# Reshaping a minibinder against YtkD

Our target was YtkD, a putative 8-oxo-dGTP diphosphatase from Jeotgalicoccus.

Target sequence: MKTFTDFEGRRVTLENSYVENTKHVLIIPKFNGQFLLTKHKERGVEFPGGKVDEGESLVEGAQRELYEETGGLVGNLHFVGTYTVHDDEETFSKAAFCCNIERLDELKHYYETHGPMLVDDIDDIADDDKSLLLKDDCIVYLYNEVRENGCQ

Starting binder: MTLLESLARLLKRRYRRTSGGDPERAEDYRDQARTILEIKLRERTGEGSIPDDEFDRVFAAAAEAVAAE

Every structure and outcome here was computed, and no affinity was measured.

## Trial 1: E43W

We began on the binder's second helix, where E43, resting against the target's V59 and E60, became tryptophan. Predicted affinity fell. W43 kept V59 but lost E60, and the binder's R13 gave up its hydrogen bond to the backbone of target E54. The bulky ring may have disturbed how the binder sat.

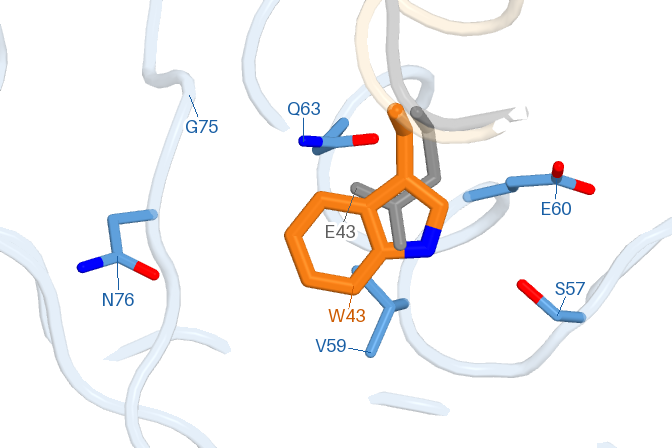
E43W near target V59, E60 and Q63, with the old side chain gray, the new one orange and target residues blue. These views use one predicted model apiece and draw its polar contacts as dashes; only those that persist from model to model count as bonds in the text.

## Trial 2: I36M

On the same helix, I36 lay against the target's R64 and E68. Putting methionine there was predicted to impair binding. M36 reached only R64, which suggests that compact, branched isoleucine fitted this spot better than a flexible chain.

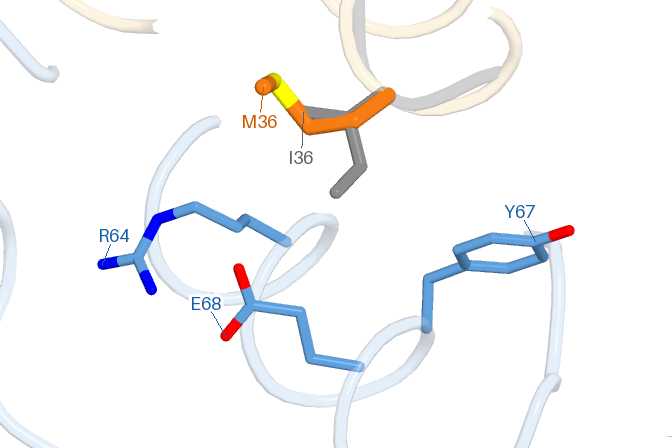
I36M beside target R64, Y67 and E68.

## Trial 3: D28E

Binder D28, also on helix 2, touched and hydrogen-bonded to H109 in a target loop. Glutamate offered the same charge with an extra methylene, and predicted affinity dropped. E28 merely grazed the target's K108 and H109, without the hydrogen bond. Reach probably mattered here, beyond charge alone.

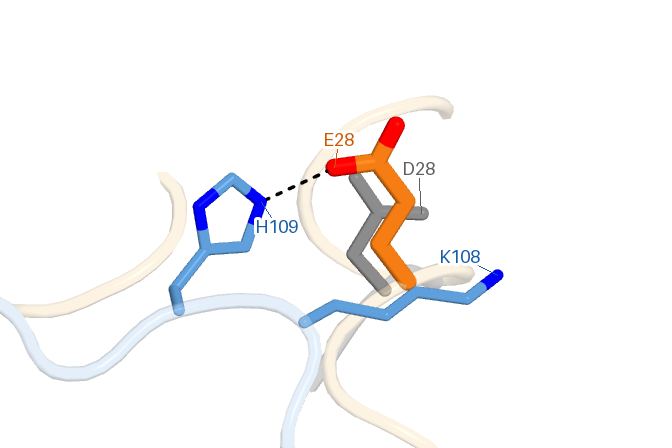
D28E alongside target K108 and H109.

## Trial 4: K40F

Now consider K40 on helix 2, which formed a salt bridge with target E56 but also sat near the positive target R64. Its replacement by phenylalanine was predicted to improve binding, giving us a new incumbent.

F40 nestled against the target's E56, E60 and R64. Charged side chains have hydrocarbon stems that a ring can cover, and that contact, along with relief from repulsion, plausibly outweighed the lost salt bridge.

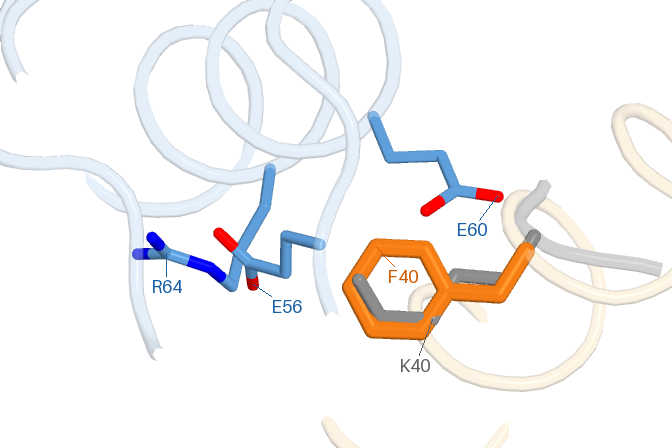
K40F among target E56, E60 and R64.

## Trial 5: Q32T

With F40 in place, threonine replaced helix 2 residue Q32, which touched the target's Y67 and L107. Predicted affinity held about steady, and the incumbent stayed. The shorter T32 retained only Y67, so the L107 contact apparently contributed little.

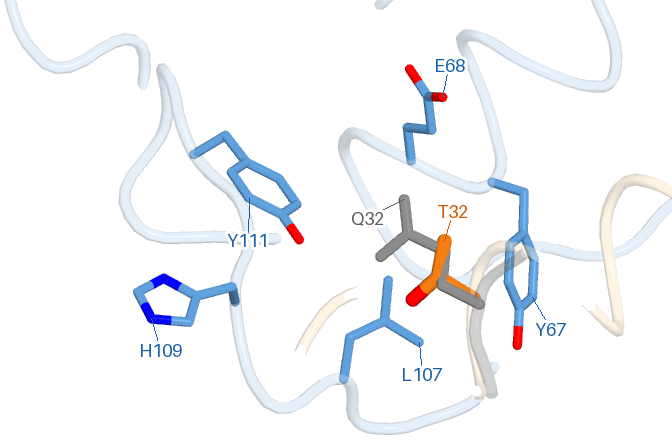
Q32T near target Y67, L107 and H109.

## Trial 6: R14W, F40E and R42N

On the binder's first helix, R14 formed salt bridges with target D53 and E68 while lying against target R64. F40 covered the target's E56, E60 and R64, and R42 had no consistent partner. They became tryptophan, glutamate and asparagine, respectively.

Predicted affinity fell sharply, and the binder could no longer be placed reliably. Removing a positive charge and adding a negative one beside acidic target residues seems unfavorable, but we could not apportion the blame.

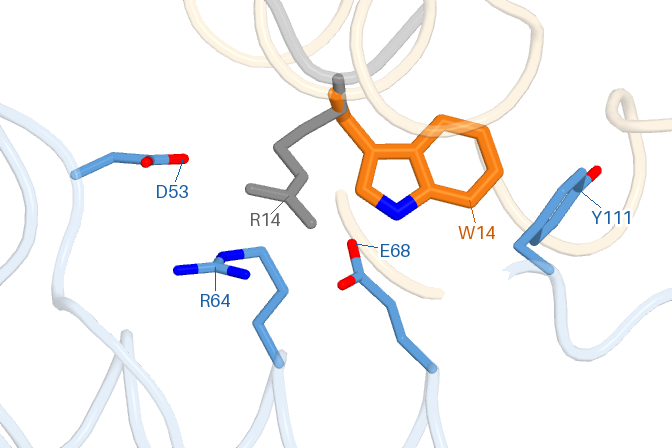
R14W, with the variant overlaid on the earlier pose, near target D53, R64 and E68.

## Trial 7: I36Y

Back at binder I36, against target R64 and E68, the next replacement was tyrosine. It was predicted to impair binding. Y36 kept R64 and gained a hydrogen bond to target E56, but lost E68, while binder F40 lost touch with R64. Methionine had also missed E68, so isoleucine's shape may be what let it meet both residues.

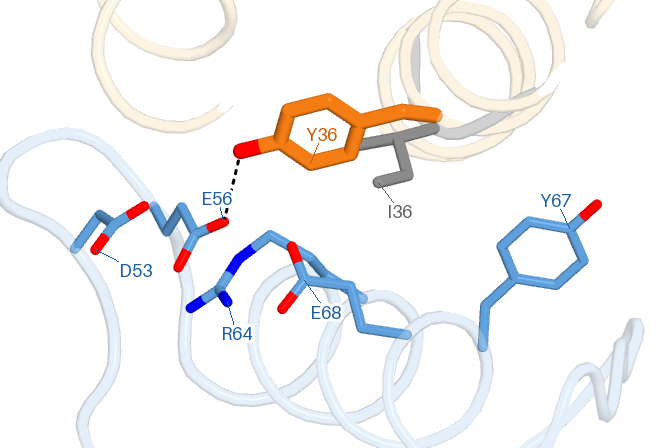
I36Y amid target E56, R64 and E68.

## Trial 8: E43P

In the incumbent, binder E43 touched the target's E60 and Q63 and hydrogen-bonded to Q63. With proline there, predicted affinity plunged, and no dependable binding arrangement emerged. Proline cannot make that side-chain bond and lacks the backbone hydrogen used within a helix, so it may have both removed contacts and distorted their support.

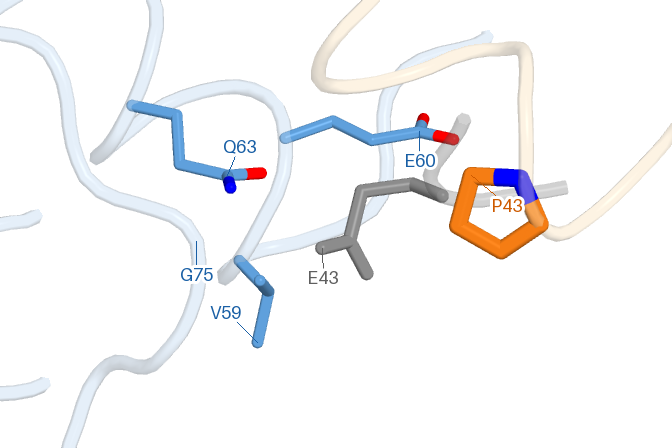
E43P, with the variant overlaid on the earlier pose, near target V59, E60 and Q63.

## Trial 9: R14K, R17H and D28I

Here lysine replaced binder R14, the partner of target D53 and E68, and histidine replaced R17, which also paired with D53. Isoleucine replaced D28, which now had a salt bridge to target K108 as well as its hydrogen bond to H109.

The combination was predicted to impair binding severely, leaving the binder's position uncertain. Polar contacts on both helices were probably weakened, though no single replacement was isolated.

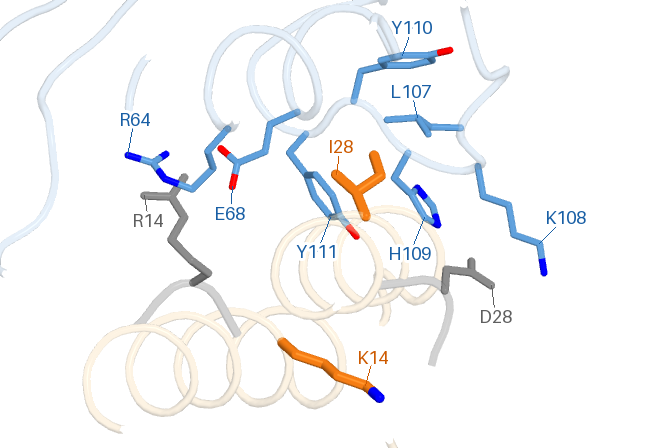
D28I and R14K, with the variant overlaid on the earlier pose, near target E68, K108 and H109.

## Trial 10: D31P

Binder D31 sat in helix 2 without any lasting target contact. It became proline, and predicted affinity rose, so P31 joined F40 in the incumbent.

P31 had no regular partner either, and binder E43 lost its close packing with target Q63. The contacts did not explain the gain. A subtle change in helix shape is possible, but that is conjecture.

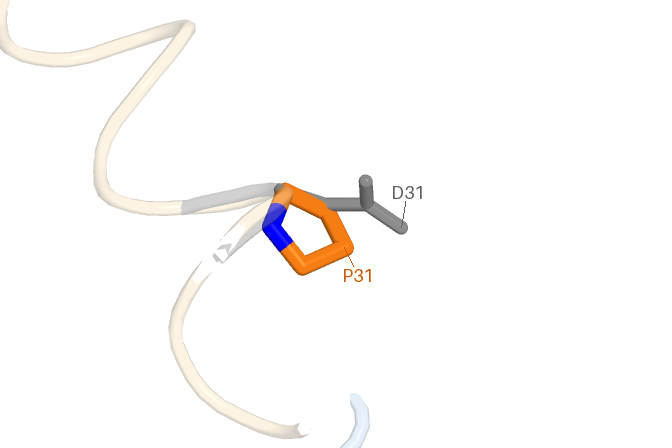
D31P, with no target residue close enough to be drawn.

## Trial 11: Q32T

In this incumbent, binder Q32 touched target Y67 and L107 and also hydrogen-bonded to Y111 and the backbone of H109. What would threonine do now? Predicted affinity was again essentially unchanged, and Q32 stayed.

T32 kept only Y67. Meanwhile, binder Y29 gained a hydrogen bond to target E68, and binder E43 settled back against target Q63. Either those changes compensated, or the glutamine's bonds were worth little.

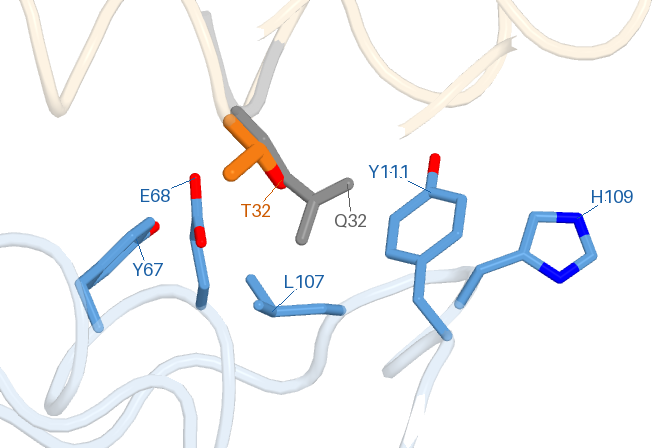
Q32T beside target Y67, L107, H109 and Y111.

## Trial 12: R14M, D28Y and T35M

Methionine replaced both binder R14, which bridged target D53 and E68, and T35, which leaned on target Y67 and L73. Tyrosine replaced D28, the partner of target K108 and H109.

Predicted affinity dropped steeply, with no trustworthy complex to inspect. Losing the salt bridges at positions 14 and 28 was a plausible cause, and this trial told us little about M35 itself.

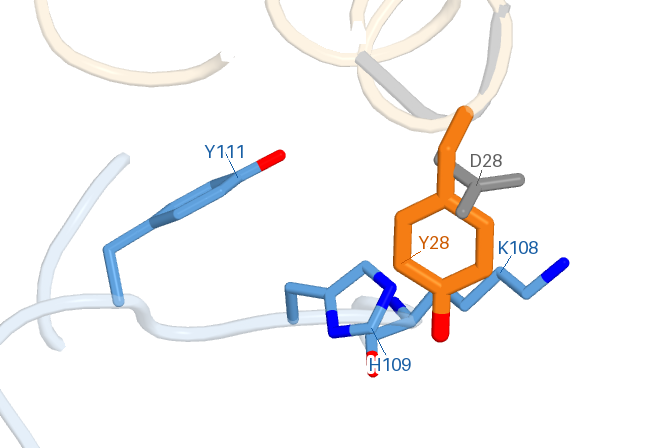
D28Y, with the variant overlaid on the earlier pose, near target K108, H109 and Y111.

## Trial 13: Q32H

Binder Q32, with its contacts to target Y67 and L107 and hydrogen bonds to H109 and Y111, next became histidine. This was predicted to impair binding greatly.

H32 still touched Y67 and L107 but made neither hydrogen bond. Remember, though, that threonine had shed those bonds at no apparent cost. Perhaps the rigid ring was poorly accommodated; the contacts alone did not account for so large a fall.

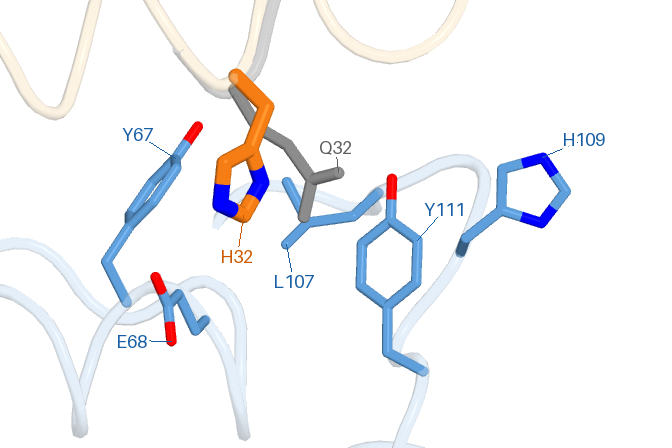
Q32H near target Y67, L107, H109 and Y111.

## Trial 14: S19T, R25L and A63I

These replacements lay on binder helices 1, 2 and 3, respectively, and none of the original residues held a consistent target contact. Together they were predicted to improve binding, and all entered the incumbent.

L25 just brushed target Y111, while T19 and I63 had no persistent partners. Binder E43 regained its packing with target Q63 but lost the hydrogen bond to it, and binder Q32 lost its bond to target H109. These shifts offered no clear explanation, and no one replacement could take the credit.

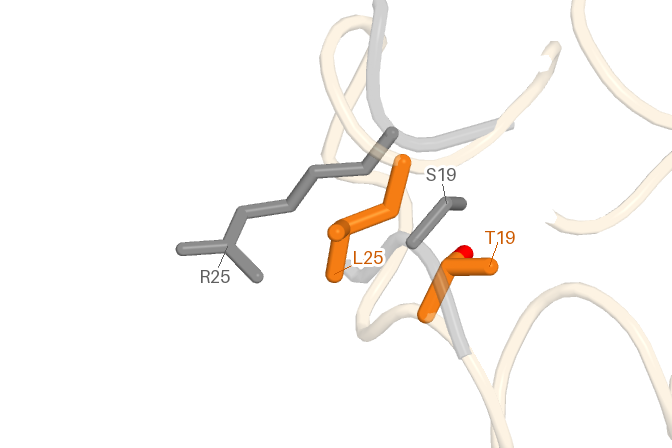
R25L and S19T, with no target residue close enough to be drawn.

## Trial 15: Y29M

On helix 2, binder Y29 rested against the target's Y111. When it became methionine, predicted affinity declined. M29 still touched Y111, and binder R14 even gained a salt bridge to target E65, although binder R13 lost contact with target D53. An aromatic ring may simply have been the better partner for Y111.

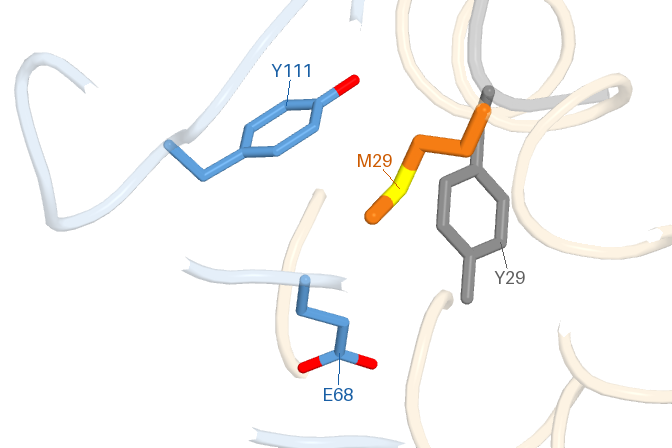
Y29M near target E68 and Y111.

## Trial 16: L10Y, R14K and R17N

All of these lay on binder helix 1. L10 touched target G55, R14 bridged target D53 and E68, and R17 skimmed D53. The replacements were predicted to impair binding.

The binder shifted position. Y10 now met the target's R64 and E68, K14 formed salt bridges with target E68 and E112 and touched Y111, and N17 had no stable partner. Binder D28 lost target H109, and binder T18 lost target Y111. The new contacts apparently failed to repay those surrendered, though we could not say which replacement drove the move.

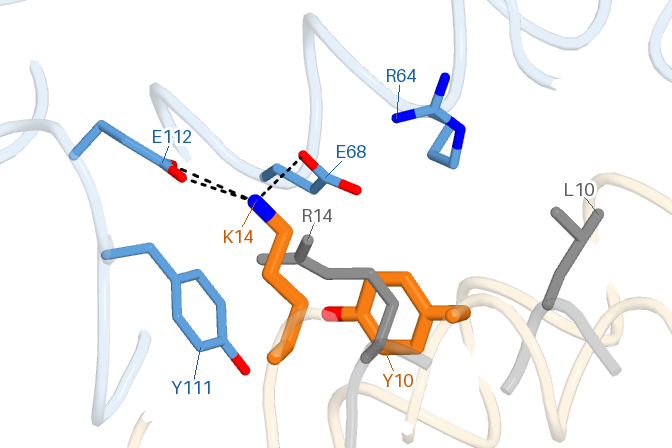
R14K and L10Y, with the old binder overlaid on the new pose, near target R64, E68, Y111 and E112.

## Trial 17: T35V

Binder T35, against target Y67 and L73, became valine, trading a hydroxyl for a methyl group. Predicted affinity scarcely moved, and the incumbent stood. V35 kept Y67 but lost L73, while binder E43 recovered its hydrogen bond to target Q63. The hydroxyl seemed dispensable in a side chain of this shape.

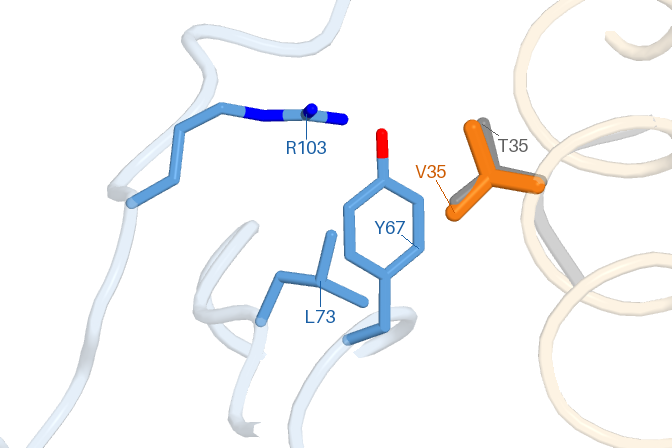
T35V beside target Y67 and L73.

## Trial 18: R14M

Binder R14, salt-bridged to target D53 and E68 and lying along target R64, was replaced by methionine alone. Predicted affinity collapsed, and the binder found no reliable placement.

Methionine offered length without charge, so the salt bridges were probably crucial despite the nearby positive R64. Losing arginine could therefore have sufficed in trials 6 and 12. Lysine kept the charge, yet appeared only in combinations with lower predicted affinity, so it never established itself as a substitute.

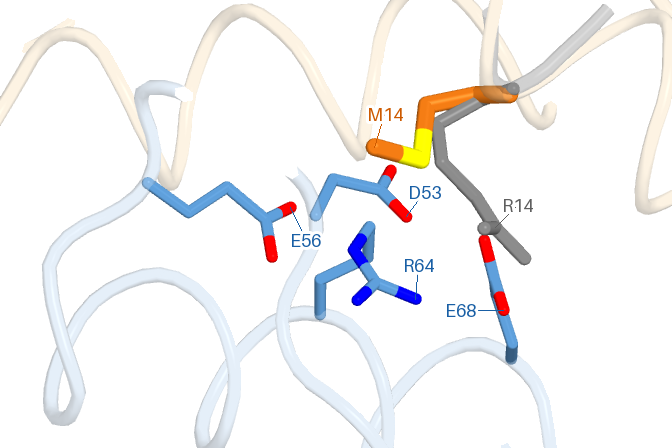
R14M, with the variant overlaid on the earlier pose, near target D53, R64 and E68.

## The resulting design and what YtkD wants

The best design came from trial 14 and carried S19T, R25L, D31P, K40F and A63I. Its predicted affinity was far above the start's, and its interface was modelled with confidence.

Final binder: MTLLESLARLLKRRYRRTTGGDPELAEDYRPQARTILEIFLRERTGEGSIPDDEFDRVFAAAIEAVAAE

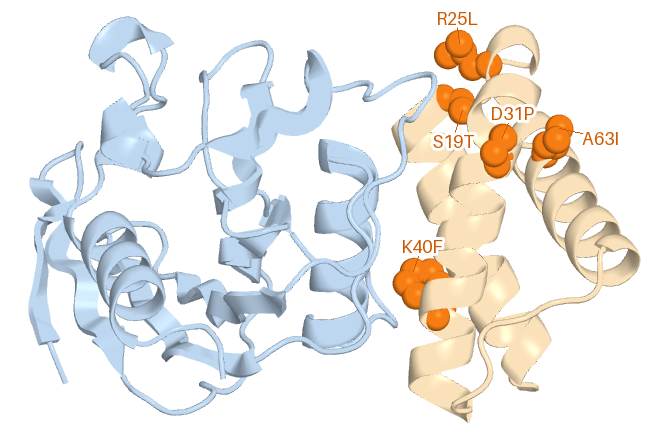
The whole final complex, with the target pale blue, the binder pale orange and side chains that differ from the start as orange spheres.

So what did the predictions favor? On binder helix 1, they favored arginine at 14, bridging the target's D53 and E68. Along helix 2, they favored a short acid at 28 for target K108 and H109, tyrosine at 29 against target Y111, branched isoleucine at 36 against target R64 and E68, and phenylalanine at 40 across target E56, E60 and R64. Glutamate at 43, beside target E60 and Q63, outperformed both alternatives.

Near target Y67 there was some freedom: binder position 32 accepted glutamine or threonine, and 35 accepted threonine or valine. Binder L10, R13, T18, I39 and R44 completed the interface, but none was tested alone. P31 and the grouped T19, L25 and I63 brought predicted gains that their contacts left unexplained.

The predictions argued against removing the charge at binder position 14, lengthening the acid at 28, and placing methionine at 29, histidine at 32, methionine or tyrosine at 36, or tryptophan or proline at 43. Overall, they favored keeping well-placed charges and covering the target's helical face with nonpolar side chains of the appropriate shape.